# Mutating a minibinder against a Roseobacteraceae histidine kinase

The target is a histidine kinase from Roseobacteraceae, possibly just one domain of it: MTISESPSSVGSKMIDWAYVNGLRAGIGQDSFNEIVQVFFDETEDTLKRLEDAHRPIDITEELHFLQGSALNMGFVGFSAECRKSHDMSTDNADDMRHTAGLLATYAKSKTLFLSALSETGLR

The starting design is a 63-residue minibinder: QRISKMKILFLKKAIMFEAGLNEKEIEELWKEYEKTFEEFLKENFETIMKLAEEFVKEWLKQQ

Structure prediction before any mutation:
């Protein structure tokens, strides 16, 4: 199945499945699984740091990091949220309230991602 | 500047695929050129994304 230009991708899709499926096919299932696990670990660690307002962190750099990692994994909805938060990070007061939205978007994206992968690998 | 472990693994897997290297060979290559690869990743993020996109495009042509 090839859907190269489908308008069904209007709006912020959570996962770019054409990209993800191509990546998995290109590098193999085992390598893909390794990359996915590392992505989850790094992303969740970064989100934890953003949630911890006590720590002196560069919020702008952390959001930029998340944006790039998410895009590389096809998490396009989460990446777009990170980009919006990054662009607004110059307005200090409002950035802290966007962390909950980032966490929620990530959680939805991960759930959709894992559900779809489980179905693809089912017998 | 933090270098993503995911980007490192991504590049290793891409090199293994393109050069036909096994896991031992990529780890030896990486160890020998570690600074060079890390500098490459910091300065060539767009290139890493382009490599991933090229893998996808090539795979789609084969389907």
């Amino acid at each position: 199945m090839t859907i190269s230009e489908s308008p069904s991708s209007v709006g912020s899709k959570m996962i770019d499945w054409a990209y993800v499926n191509g990546l998995r096919a290109g590098i193999g299932q085992d390598s893909f699984n390794e990359i996915v696990q590392v992505f989850f670990d790094e992303t969740e660690d970064t989100l934890k740091r953003l949630e911890d307002a006590h720590r002196p962190i560069d919020i702008t750099e952390e959001l930029h990091f998340l944006q790039g990692s998410a895009l590389n994994m096809g998490f396009v909805g989460f990446s777009a949220e990170c980009r919006k938060s990054h662009d607004m990070s110059t307005d200090n007061a409002d950035d802290m309230r966007h962390t909950a939205g980032l966490l929620a978007t990530y959680a939805k994206s991960k759930t959709l991602f894992l559900s779809a992968l489980s179905e693809t690998g089912l017998r | 500047q933090r270098i993503s472990k995911m980007k490192i693994l991504f590049l290793k897997k891409a090199i293994m695929f393109e050069a036909g290297l096994n896991e031992k060979e990529i780890e030896e290559l990486w160890k020998e050129y570690e600074k060079t690869f890390e500098e490459f990743l910091k300065e060539n993020f767009e290139t890493i994304m382009k490599l991933a996109e090229e893998f996808v495009k090539e795979w789609l042509k084969q389907q």

The site is a helical surface of the target, where nonpolar L23, I35, V38, F39 and F65 lie among polar residues such as E34, E42, E62, H64 and N72. The binder meets it mainly with its first helix and the loop preceding it. All structures and binding effects described here come from computation, not from experiment.

Each round mutates the current lead, initially the starting design, and is judged against it. Mutations always refer to the binder.

## Round 1: L9H and F45Y

L9, in the first helix, rests against target E34, I35 and V38, while loop residue F45 touches target N72. The predicted effect of changing both is negative. The mutant cannot be placed reliably, so its contacts are unknown. Polar histidine may suit I35 and V38 poorly, but the tyrosine could also be responsible.

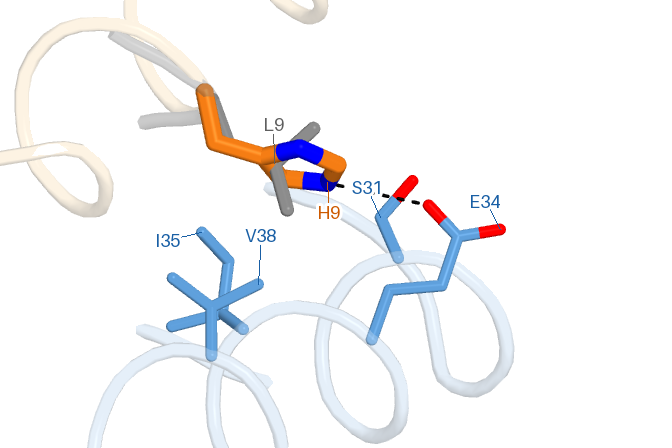
L9H beside target S31, E34, I35 and V38, with the old side chain in gray, the new one in orange and target residues in blue. Each close-up shows one of several predicted models, with close polar atoms joined by dashes; the description keeps to bonds found in a majority of the models.

## Round 2: L9G

Glycine removes the side chain with which L9 reaches target E34, I35 and V38. Predicted affinity decreases, and no dependable binding mode emerges. Leucine probably matters both for covering nonpolar surface and for supporting the helix, which flexible glycine tends to destabilize.

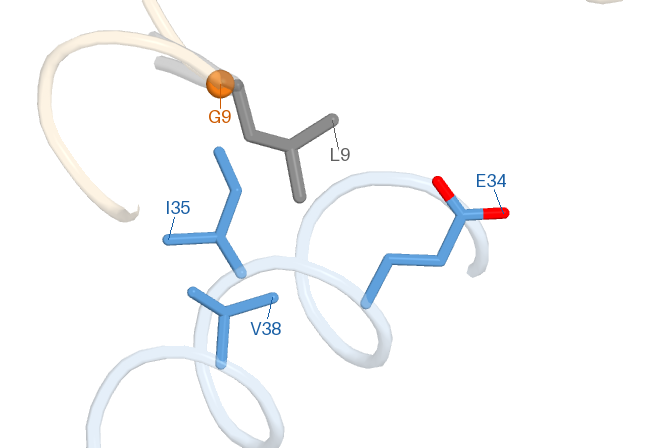
L9G with target E34, I35 and V38.

## Round 3: R2H and F45Y

R2, in the opening loop, forms a salt bridge with target E62, hydrogen-bonds to T46 and leans on F65, though it also sits near positively charged R49. Its mutation accompanies F45Y, next to target N72. The modelled interface deteriorates, leaving the binder's position uncertain. Either mutation could be the cause.

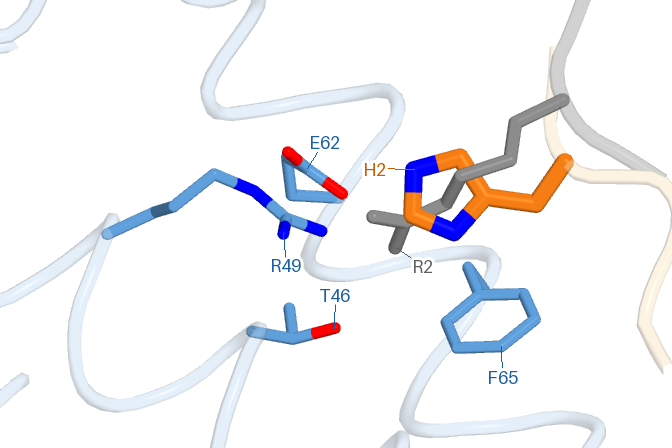
R2H with target T46, R49, E62 and F65.

## Round 4: L9K and F17I

Both mutations fall in the first helix, where L9 contacts target E34, I35 and V38 and F17 only grazes G26. The pair is predicted to be harmful, and yields no trustworthy complex. Lysine could in principle pair with E34, but its charge may fit badly beside I35 and V38. The effect of F17I cannot be separated out.

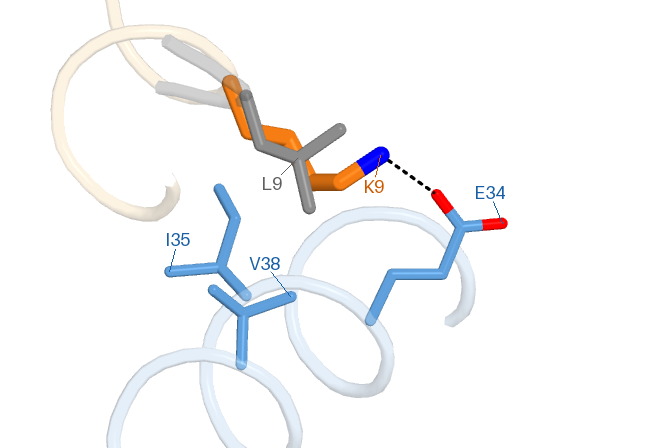
L9K with target E34, I35 and V38.

## Round 5: R2N and A52R

Asparagine replaces the arginine that reaches target T46, E62 and F65. A52, in the third helix, has no lasting contact with the target. The result is a predicted loss, with the binding geometry unresolved. The new arginine might disturb the binder itself, so the loss need not come from position 2.

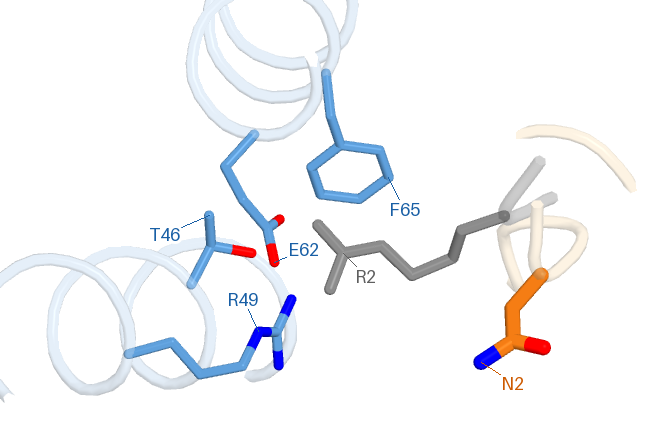
R2N with target T46, R49, E62 and F65.

## Round 6: R2H and F10W

R2H again alters the loop beside target E62 and F65, now with a larger ring at F10, which lies against target L23 and I35 from the first helix. Predicted affinity falls. With no reliable placement to inspect, crowding by tryptophan is only a possibility, and histidine may contribute.

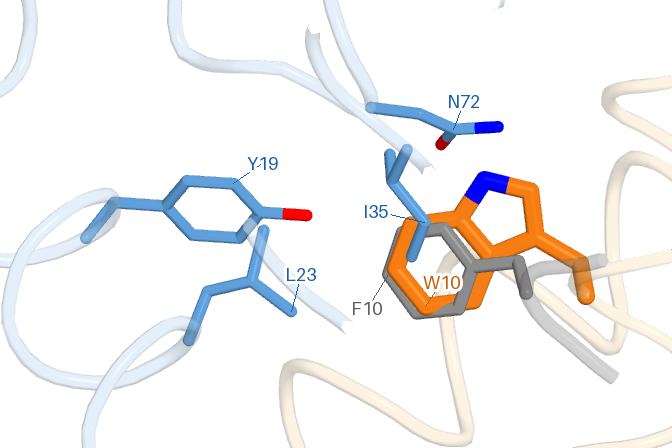
F10W with target Y19, L23, I35 and N72.

## Round 7: F10M

The ring touching target L23 and I35 gives way to a slimmer, flexible side chain, still nonpolar. The modelled interface improves, and this design becomes the current lead. M10 keeps both contacts, and elsewhere binder E23 no longer sits close to the like charge of target E34. Methionine may adapt to this patch better than a rigid ring, which would also fit the tryptophan result.

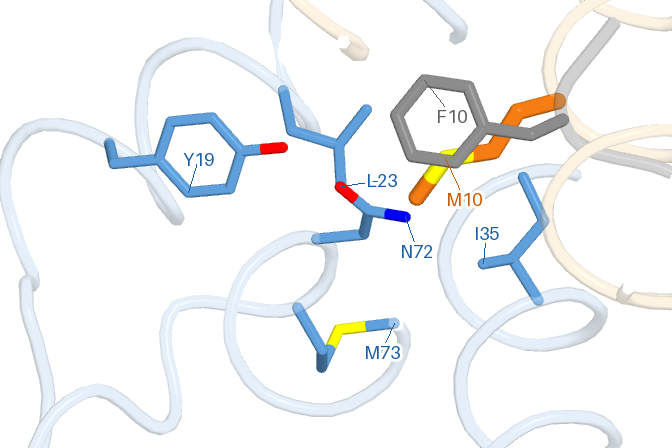
F10M with target Y19, L23, I35, N72 and M73.

## Round 8: Q1M

Q1, at the binder's N-terminus, only brushes target E61. Methionine here brings a large predicted loss, and the binder has no well-defined position. A nonpolar side chain may be unwelcome beside glutamate, but so light a contact does not explain the size of the effect.

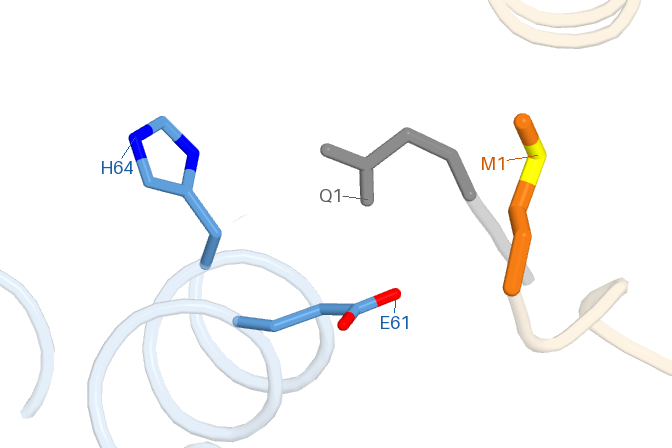
Q1M with target E61 and H64.

## Round 9: M6F and M49F

M6, in the first helix, nestles among target I35, F39, S69, N72 and M73, and its backbone hydrogen-bonds to E42. Binder M49, in the third helix, skims target I27. Predicted affinity increases greatly, and both mutations enter the current lead.

F6 keeps the same partners, while F49 makes no persistent contact. Binder K7 now touches target G68, and binder N44 hydrogen-bonds to H64, including its backbone. Binder K5 stops resting against E42. The ring at position 6 plausibly fills its largely nonpolar pocket better, although this round cannot divide the credit.

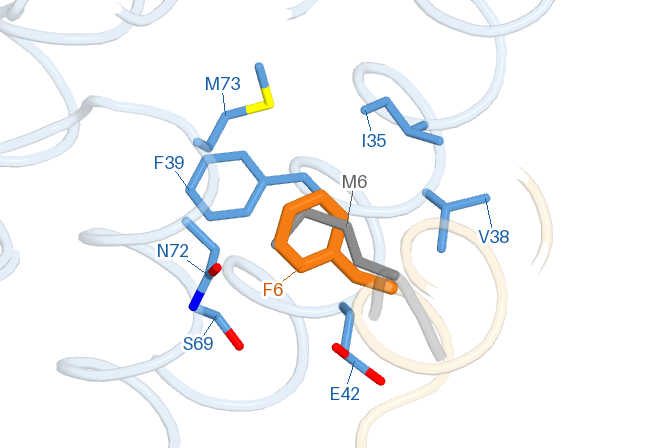
M6F with target I35, V38, F39, E42, S69, N72 and M73.

## Round 10: K13Q and F17H

K13, in the first helix, forms a salt bridge with target E34, hydrogen-bonds to S31 and lies along I27. F17 now rests on target G26. The predicted effect is strongly negative, and no credible arrangement of the complex results. Glutamine removes a charge and histidine makes a nonpolar ring polar, either of which could be costly.

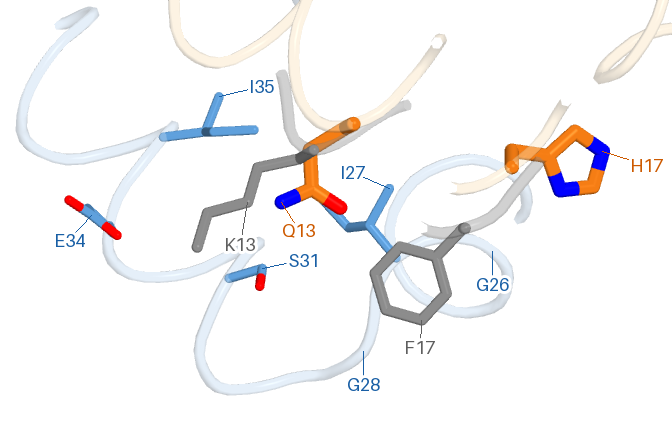
K13Q and F17H with target G26, I27, G28, S31, E34 and I35.

## Round 11: K13Q and N44Q

K13Q, beside target S31 and E34, is now paired with a longer side chain at loop residue N44, which hydrogen-bonds to target H64 and touches G68. The modelled interface deteriorates. Q13 retains the hydrogen bond to S31 and contacts I27 and I35, but the salt bridge is gone. Q44 still touches H64 without hydrogen-bonding to it. Both sets of lost polar contacts may matter.

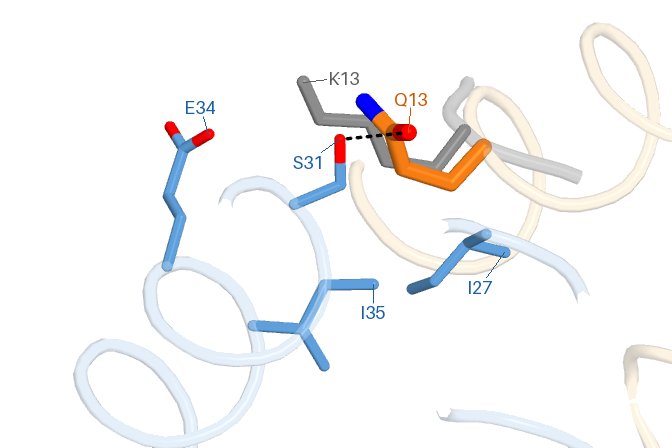
K13Q with target I27, S31, E34 and I35.

## Round 12: K13R and N44S

Arginine preserves the charge that K13 offers target E34, while serine shortens the side chain with which N44 reaches target H64 and G68. This combination is predicted to be very harmful.

R13 keeps the salt bridge but loses the hydrogen bond to S31, and S44 disengages from the target. Binder F45 gains contact with N72, but binder Q1, F6 and K7 lose their links to E61, S69 and G68, respectively. Retaining the salt bridge is not enough here, perhaps because serine is too short to anchor the loop.

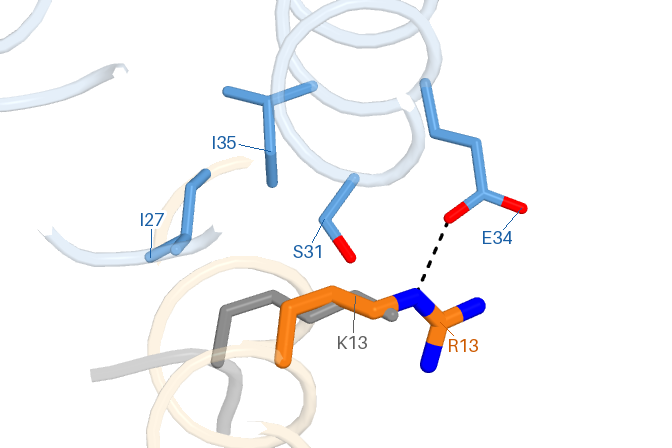
K13R with target I27, S31, E34 and I35.

## Round 13: K7Q

K7 extends from the first helix to target G68. With glutamine, predicted affinity decreases. Q7 has no stable contact, and the hydrogen bonds from binder N44 to target H64 and from the Q1 backbone to target E61 disappear. The longer lysine may help seat the binder so that these bonds can form.

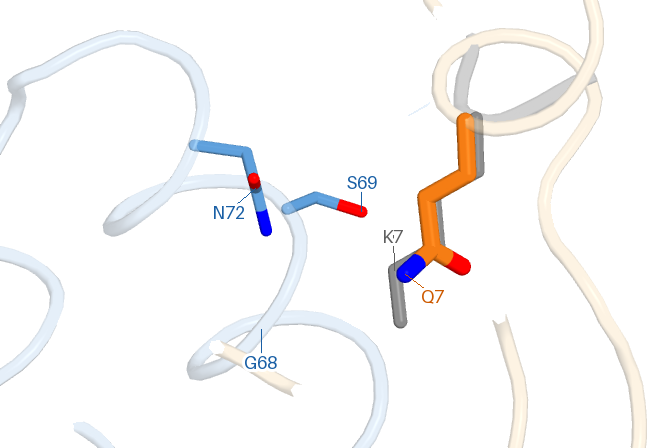
K7Q with target G68, S69 and N72.

## Round 14: K5E

This mutation reverses the charge of K5, a first-helix residue whose backbone hydrogen-bonds to target E42. The outcome is a predicted loss. E5 keeps that bond and touches V38, but puts a negative charge near E42, and binder Q1 loses its backbone bond to target E61. Repulsion between the glutamates is a likely cause.

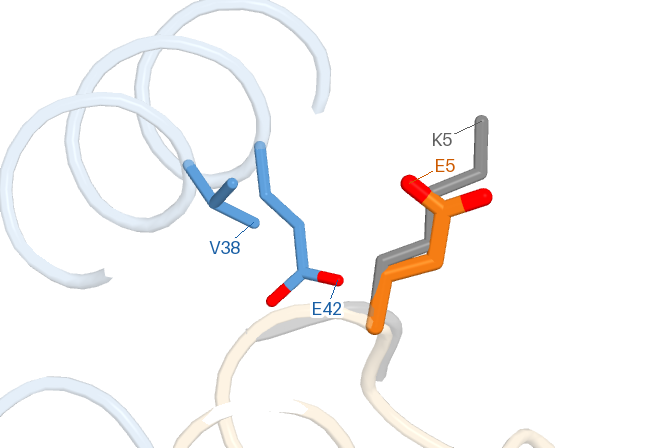
K5E with target V38 and E42.

## Round 15: R2E

Another charge reversal replaces R2, which engages target T46, E62 and F65 close to R49. It is predicted to be harmless, with essentially no change, and the current lead stays. E2 merely grazes F65, and the Q1 backbone bond to target E61 is lost. Relief of repulsion from R49 may offset the missing contacts. In this lead, at least, the salt bridge to E62 appears dispensable.

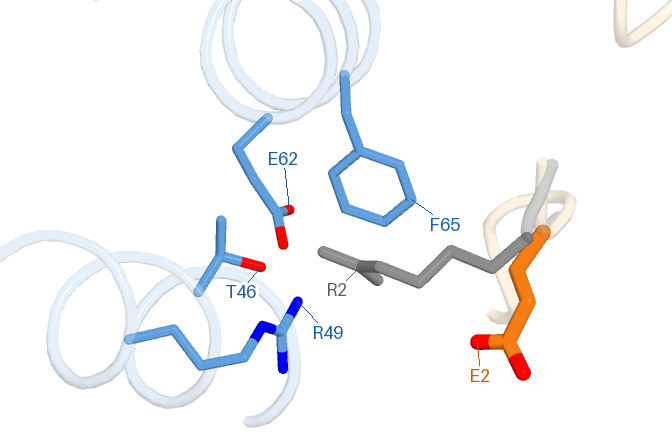
R2E with target T46, R49, E62 and F65.

## Round 16: F6L

Leucine offers a smaller nonpolar side chain where F6 sits among target I35, F39, S69, N72 and M73. The modelled interface deteriorates. L6 loses N72 but keeps the other partners and the backbone bond to E42. The hydrogen bonds from binder Q1 to E61 and binder N44 to H64 also vanish. This single change suggests that the pocket prefers the bulk of an aromatic ring.

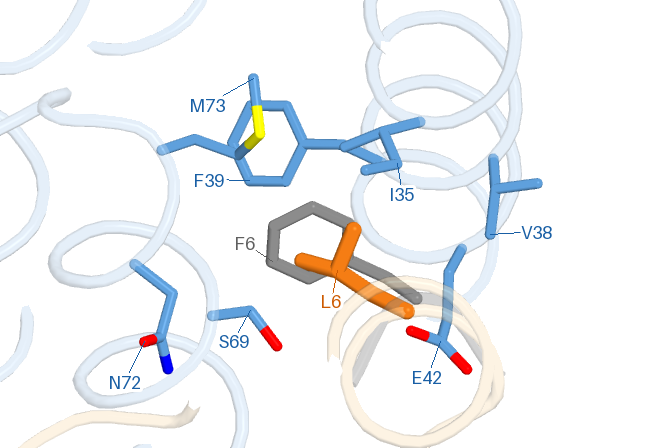
F6L with target I35, V38, F39, E42, S69, N72 and M73.

## Round 17: E18Y and I48V

E18, in the first helix, makes no regular contact with the target. I48, in the third, touches target N72 and hydrogen-bonds to it through the backbone. The pair gives a predicted gain and is carried forward.

Y18 also stays clear of the target, and V48 keeps only the backbone bond. Binder F6 loses its backbone bond to E42, and K7 leaves G68. These contacts do not explain the gain, and neither mutation can be credited alone.

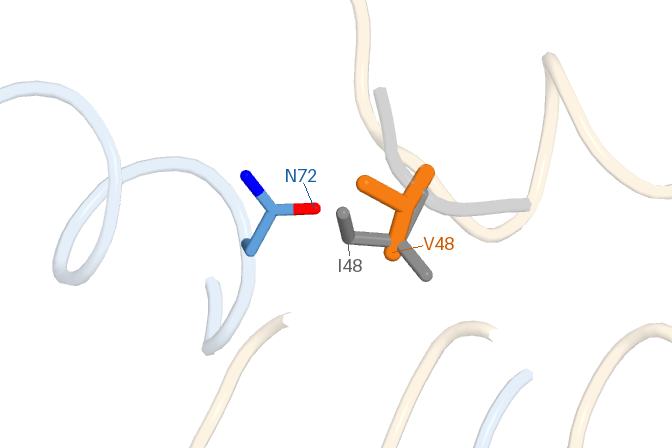
I48V with target N72.

## The final design

The best design overall carries M6F, F10M, E18Y, I48V and M49F: QRISKFKILMLKKAIMFYAGLNEKEIEELWKEYEKTFEEFLKENFETVFKLAEEFVKEWLKQQ

Its interface is confidently modelled, and its predicted affinity is far higher than at the start.

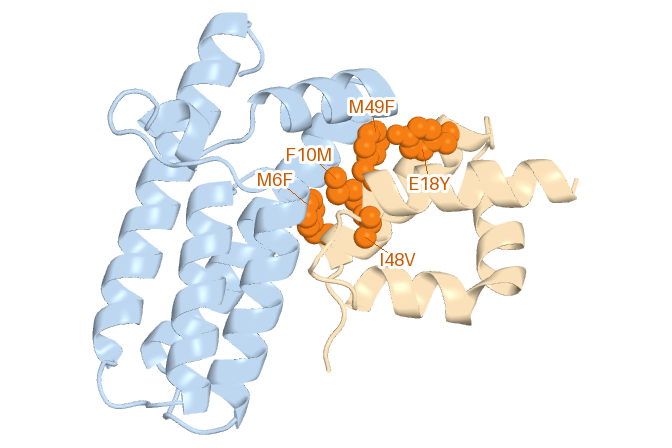
The final complex, with the target in pale blue, the binder in pale orange and side chains that differ from the start as orange spheres.

## What this target wants from a binder

The predictions favor a nonpolar face on the binder's first helix. Position 6 prefers phenylalanine to leucine in the pocket formed by target I35, V38, F39, S69, N72 and M73. Position 9 suits leucine against target E34 and I35, and position 10 prefers flexible methionine to phenylalanine near target L23.

Around that core, they favor keeping binder K13 for target S31 and E34, and binder N44 for target H64, although neither was mutated alone. Binder K7, finally resting against target N72, is preferred to glutamine. Position 2 appears more tolerant than its contacts suggest.

The predictions argue against glycine at binder position 9, and less certainly against histidine or lysine there. They also disfavor methionine at position 1 and a negative charge at position 5, next to target E42.